Substitutions in a minibinder against a Streptomyces STAS domain-containing protein

The target is a STAS domain-containing protein from Streptomyces.

Target sequence: MTVPPFDSHAVTYLGAARVTLVGELDLDTAPCVWKSVAACLAEQPKSLRLDLTDVCFCDCAGVNALLGARRSVLRAGVELVVEGIGPQLARLLDLIGASDILLEGHVAVATVPARLG

Starting binder sequence: GIKIYREGISDEFVRRLEEKLRPYADDLERMGISIRLRREGDYVVIEVWYRTKKGEEVMLFGLRFRATVDPKYIINSIADFVKLAINVIKEVHN

Structures and outcomes alike are computed rather than measured, with each effect drawn from a comparison of predicted interfaces.

The starting binder serves as the first reference. Against it, L84I in the binder's second helix is computed to be strongly favorable. Leucine rests against target C60, A61 and N64, while isoleucine keeps only N64. Elsewhere, binder I89 picks up target I96 and binder Y50 loses target L95. Since position 84 itself gains no contact, the benefit may come from a change in how the helix sits. This design becomes the reference.

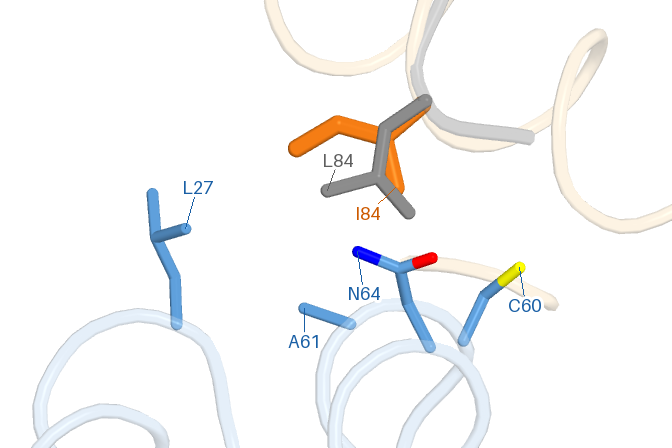
L84I, with the old side chain in gray, the new one in orange, and target L27, C60, A61 and N64 in blue. Here and below, any dashes link polar atoms that lie close in one sampled model; a bond that most other predictions lack is treated as absent in the text.

With L60V+I89Y, the modelled interaction gets much weaker. In the reference, L60 on the binder's fourth strand lies against target C60 and shares a backbone hydrogen bond with it, while I89 on the second helix meets target I96. The variant has no reliable predicted placement. A shorter side chain at 60 could leave a gap and a tyrosine at 89 could crowd the interface, but the two effects cannot be separated. Neither substitution is kept.

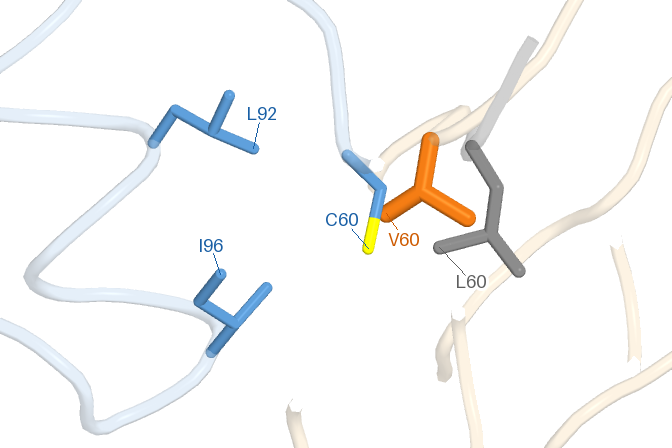
The L60V substitution beside target C60, L92 and I96.

V88T, in the second helix, is predicted to weaken binding greatly. Valine contacts target C60 and N64. Threonine keeps C60, reaches V63 and forms a hydrogen bond to N64, while binder I89 loses target I96. The two side chains are similar in shape, so the likely cost is placing a hydroxyl where a methyl group was packed. A new hydrogen bond need not repay the removal of water from a polar group. V88 stays.

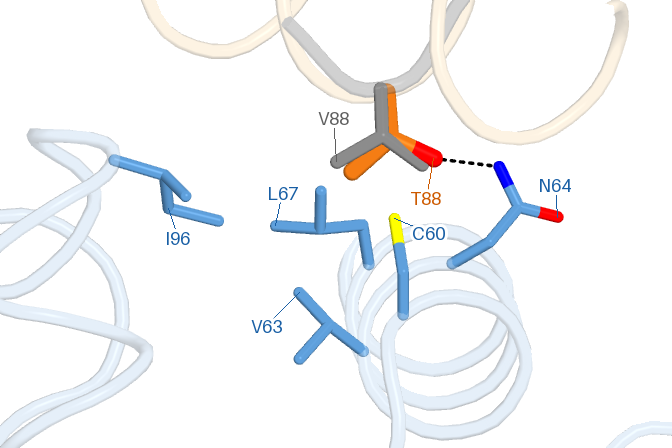
V88T among target C60, V63, N64, L67 and I96.

One turn along the helix, V92A is computed to be unfavorable. Valine sits against target G97, A98 and I101, whereas alanine retains G97 and A98 but falls short of I101. The missing methyl groups probably supplied useful nonpolar packing, and the reference keeps its valine.

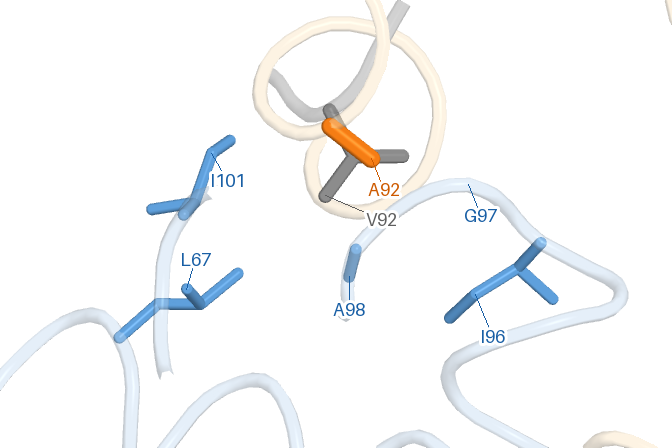
V92A with target L67, I96, G97, A98 and I101.

L60R makes the modelled interaction far weaker. Where leucine had side-chain packing and a backbone hydrogen bond with target C60, the arginine design yields no trustworthy complex. A long, charged side chain is plausibly a poor match for the nonpolar surface around that cysteine. The reference is unchanged.

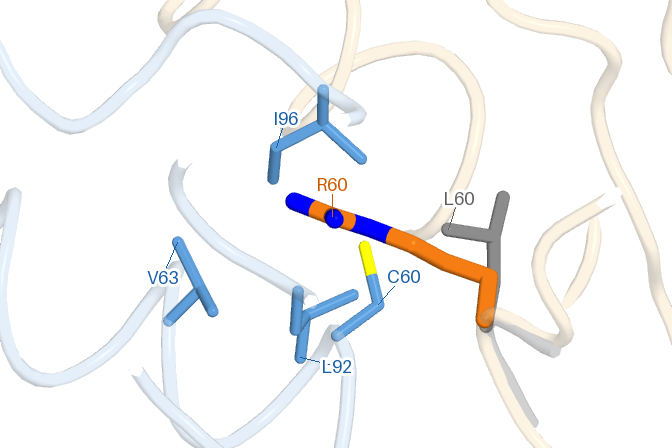
L60R overlaid on the reference pose, with target C60, V63, L92 and I96.

The charge reversal E91K, in the second helix, is computed to be highly unfavorable. Glutamate lies against target L67 and forms a salt bridge with target R71. With lysine, the binder's position is too uncertain to assign contacts. The natural inference is that an attraction to R71 has turned into repulsion between positive charges. E91 is retained.

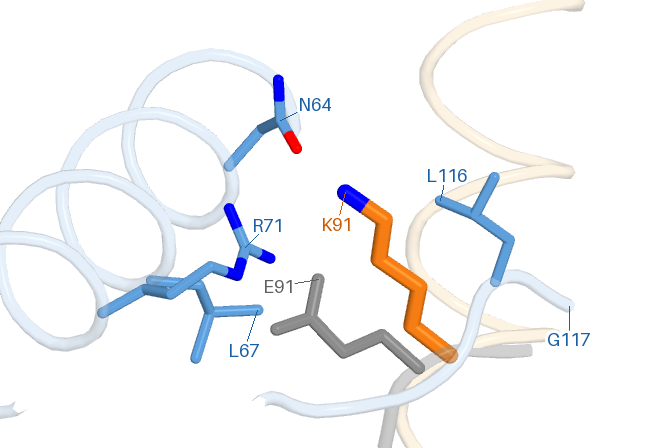
E91K and its target surroundings, including N64, L67 and R71.

For L60I, the prediction is much weaker binding. Leucine's contacts with target C60 give way to a complex that cannot be modelled with confidence. Isoleucine has the same size and nonpolar character but branches closer to the backbone, which suggests that this position depends on shape as well as hydrophobicity. The substitution is dropped.

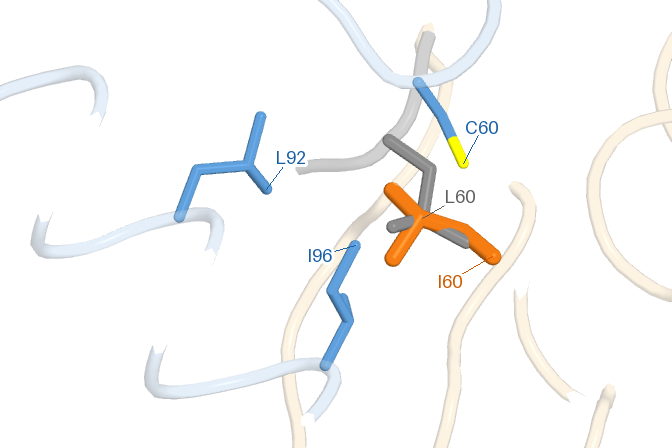
L60I next to target C60, L92 and I96.

V58D, on the fourth strand, is predicted to weaken binding sharply. Valine nestles against L92 and L95 on a target helix, and the aspartate design has no dependable pose. Those leucines offer a carboxylate neither an opposite charge nor a side-chain hydrogen bond, so burying it there would probably be costly. The reference keeps V58.

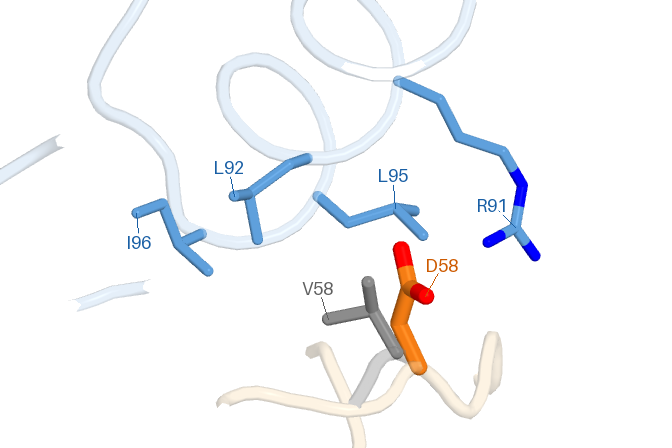
V58D superimposed on the reference pose, with target R91, L92, L95 and I96.

L60Y is computed to be very unfavorable. No reliable arrangement replaces the one in which leucine meets target C60, and the aromatic ring may simply be too bulky. Arginine, isoleucine and tyrosine all fare badly as single substitutions, consistent with a site closely fitted to leucine, whose packing may also hold the backbone hydrogen bond in place. L60 remains.

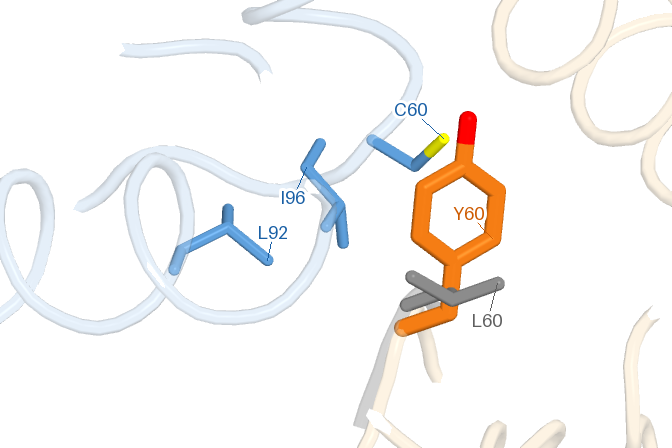
L60Y laid onto the reference pose, beside target C60, L92 and I96.

With F81R in the second helix, the modelled interaction gets stronger. Phenylalanine leans on L27 in a target loop, while arginine only grazes it, so the contacts do not explain the gain. A positive charge may suit the neighboring target D28, although this design shows no steady salt bridge to it. The reference now carries L84I+F81R.

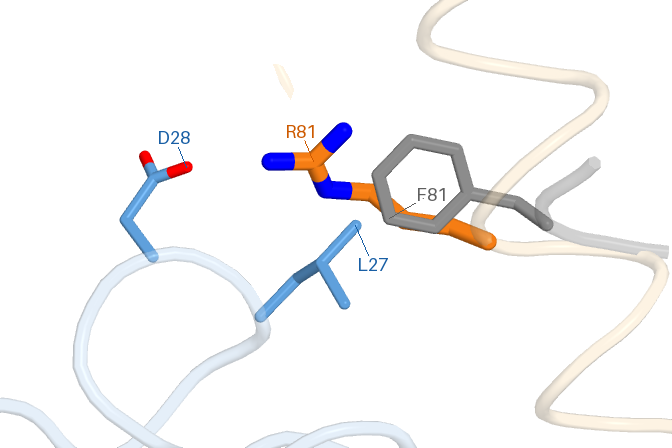
F81R near target L27 and D28.

H93F, near the binder's C terminus, is predicted to weaken binding substantially. Histidine makes a hydrogen bond to the backbone of target I96, whereas phenylalanine hardly reaches that residue. The new ring has no nitrogen with which to make the bond, so the loss probably reflects a polar interaction that a plain aromatic group cannot replace. H93 is kept.

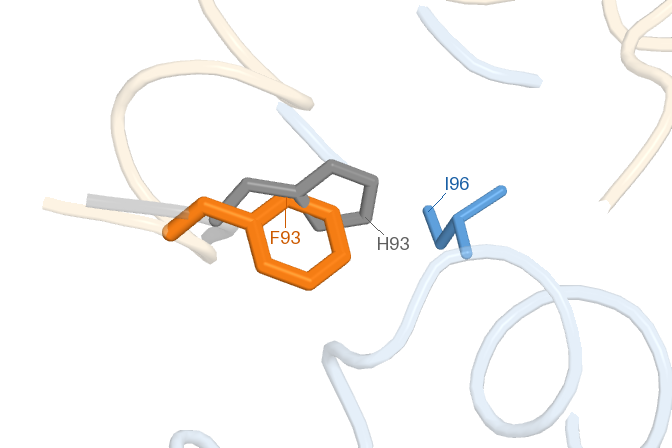
H93F alongside target I96.

The pair V58G+I84A is computed to be strongly unfavorable. At 58, packing against target L92 and L95 dwindles to a faint touch on L95. At 84, isoleucine in the current reference meets target L27, A61 and N64, and alanine keeps only A61. Binder T52 and E56 also lose target L95, and binder E57 loses a backbone hydrogen bond to target R91. New contacts from binder Y50 to target L95 and from binder V88 to target V63 evidently do not compensate. Lost packing is a likely cause, though neither substitution can be blamed alone. Both are discarded.

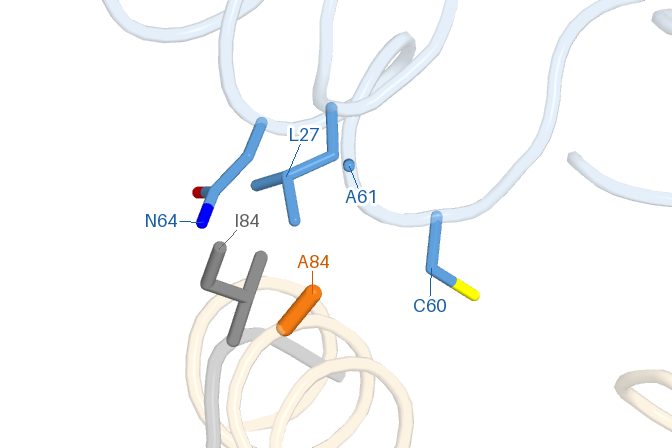
The I84A substitution with target L27, C60, A61 and N64.

A85W, in the second helix, leaves the modelled interaction much weaker. Alanine only brushes target C60, and with tryptophan the binder cannot be placed reliably. A light contact does not imply spare room: alanine may suit this position because it lets the helix approach the target closely. The reference stays as it is.

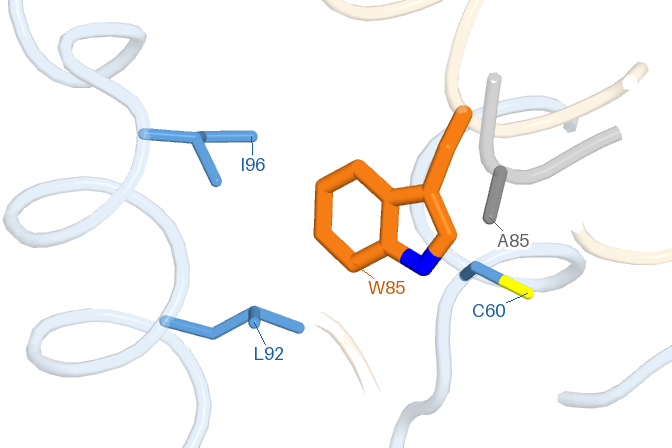
A85W beside target C60, L92 and I96.

The reversion I84L is computed to be roughly neutral. Both side chains meet target A61 and N64, with leucine trading target L27 for C60. This contrasts with the large effect of L84I in the starting binder. The backgrounds differ only at binder position 81, so the preference for isoleucine appears to depend on that neighbor, one helical turn away. The reference keeps I84.

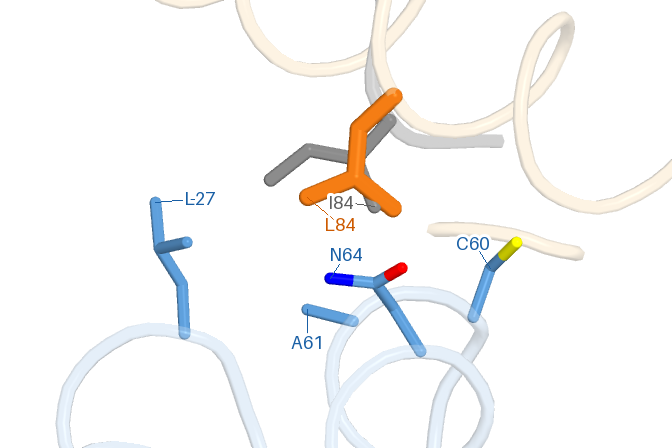
I84L among target L27, C60, A61 and N64.

D80V+I89L, both in the second helix, is predicted to strengthen binding. Aspartate at 80 has no steady target contact, and valine just skims target L27. At 89, leucine lies against target I96 as isoleucine did. Such small contact changes leave the cause open. Removing a negative charge near the target loop bearing D28 could help, as could a better fit against I96, but neither substitution is tested alone. Both enter the reference.

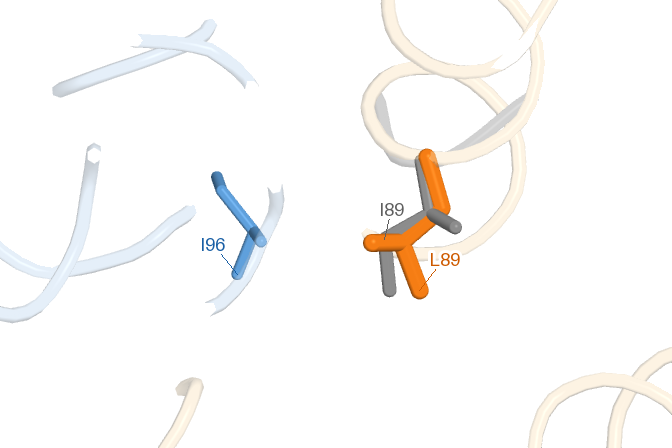
The I89L substitution next to target I96.

With V92H, the modelled interaction gets far weaker. Valine contacts target G97, A98 and I101, while histidine keeps A98 and I101, loses G97 and reaches L67. The larger, more polar ring probably fits this mostly nonpolar patch poorly. Taken with V92A, this suggests a need for a nonpolar side chain of intermediate size, and valine stays.

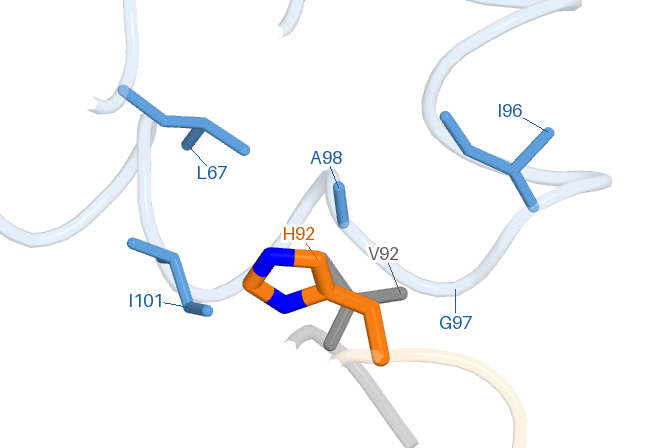
V92H with target L67, I96, G97, A98 and I101.

The best design overall is D80V+F81R+L84I+I89L. It has a confidently modelled interface and is predicted to bind much more strongly than the starting binder.

Final binder sequence: GIKIYREGISDEFVRRLEEKLRPYADDLERMGISIRLRREGDYVVIEVWYRTKKGEEVMLFGLRFRATVDPKYIINSIAVRVKIAINVLKEVHN

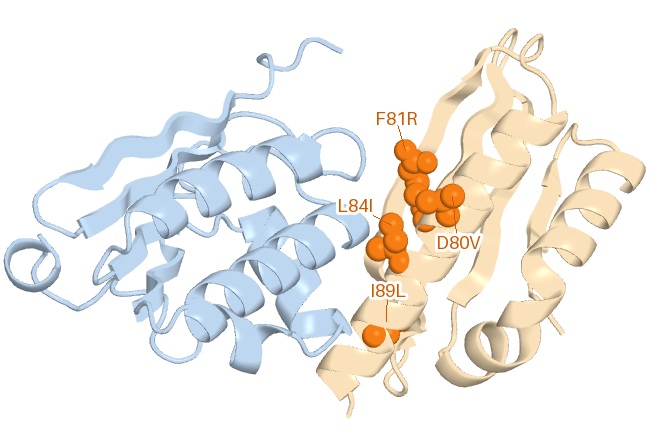
The whole final complex, with the target in pale blue, the binder in pale orange, and side chains that differ from the start as orange spheres.

For this target, the predictions favor a closely fitted nonpolar surface formed by the binder's fourth strand and second helix. On the strand, they favor leucine at 60, with its backbone bonded to target C60, and valine at 58 against target L92 and L95. On the helix, they favor a small residue at 85 and valine at 88, both facing target C60, and valine at 92 against target G97, A98 and I101. Position 84 suits a branched nonpolar side chain near target A61 and N64, with isoleucine and leucine about equal once binder R81 is present. Leucine at 89, against target I96, is favored in combination with valine at 80.

Around this core, the predictions favor specific polar partners: glutamate at 91 for target R71, histidine at 93 for the backbone of target I96, and arginine at 81, which in the final model lies against target L27 and forms a salt bridge with target D28. They disfavor putting charged or polar groups into the nonpolar core, adding large rings at 60, 85 or 92, trimming packed side chains, reversing the charge at 91 and removing the hydrogen bond at 93. Even substitutions that look conservative, such as L60I and V88T, can carry a large predicted cost.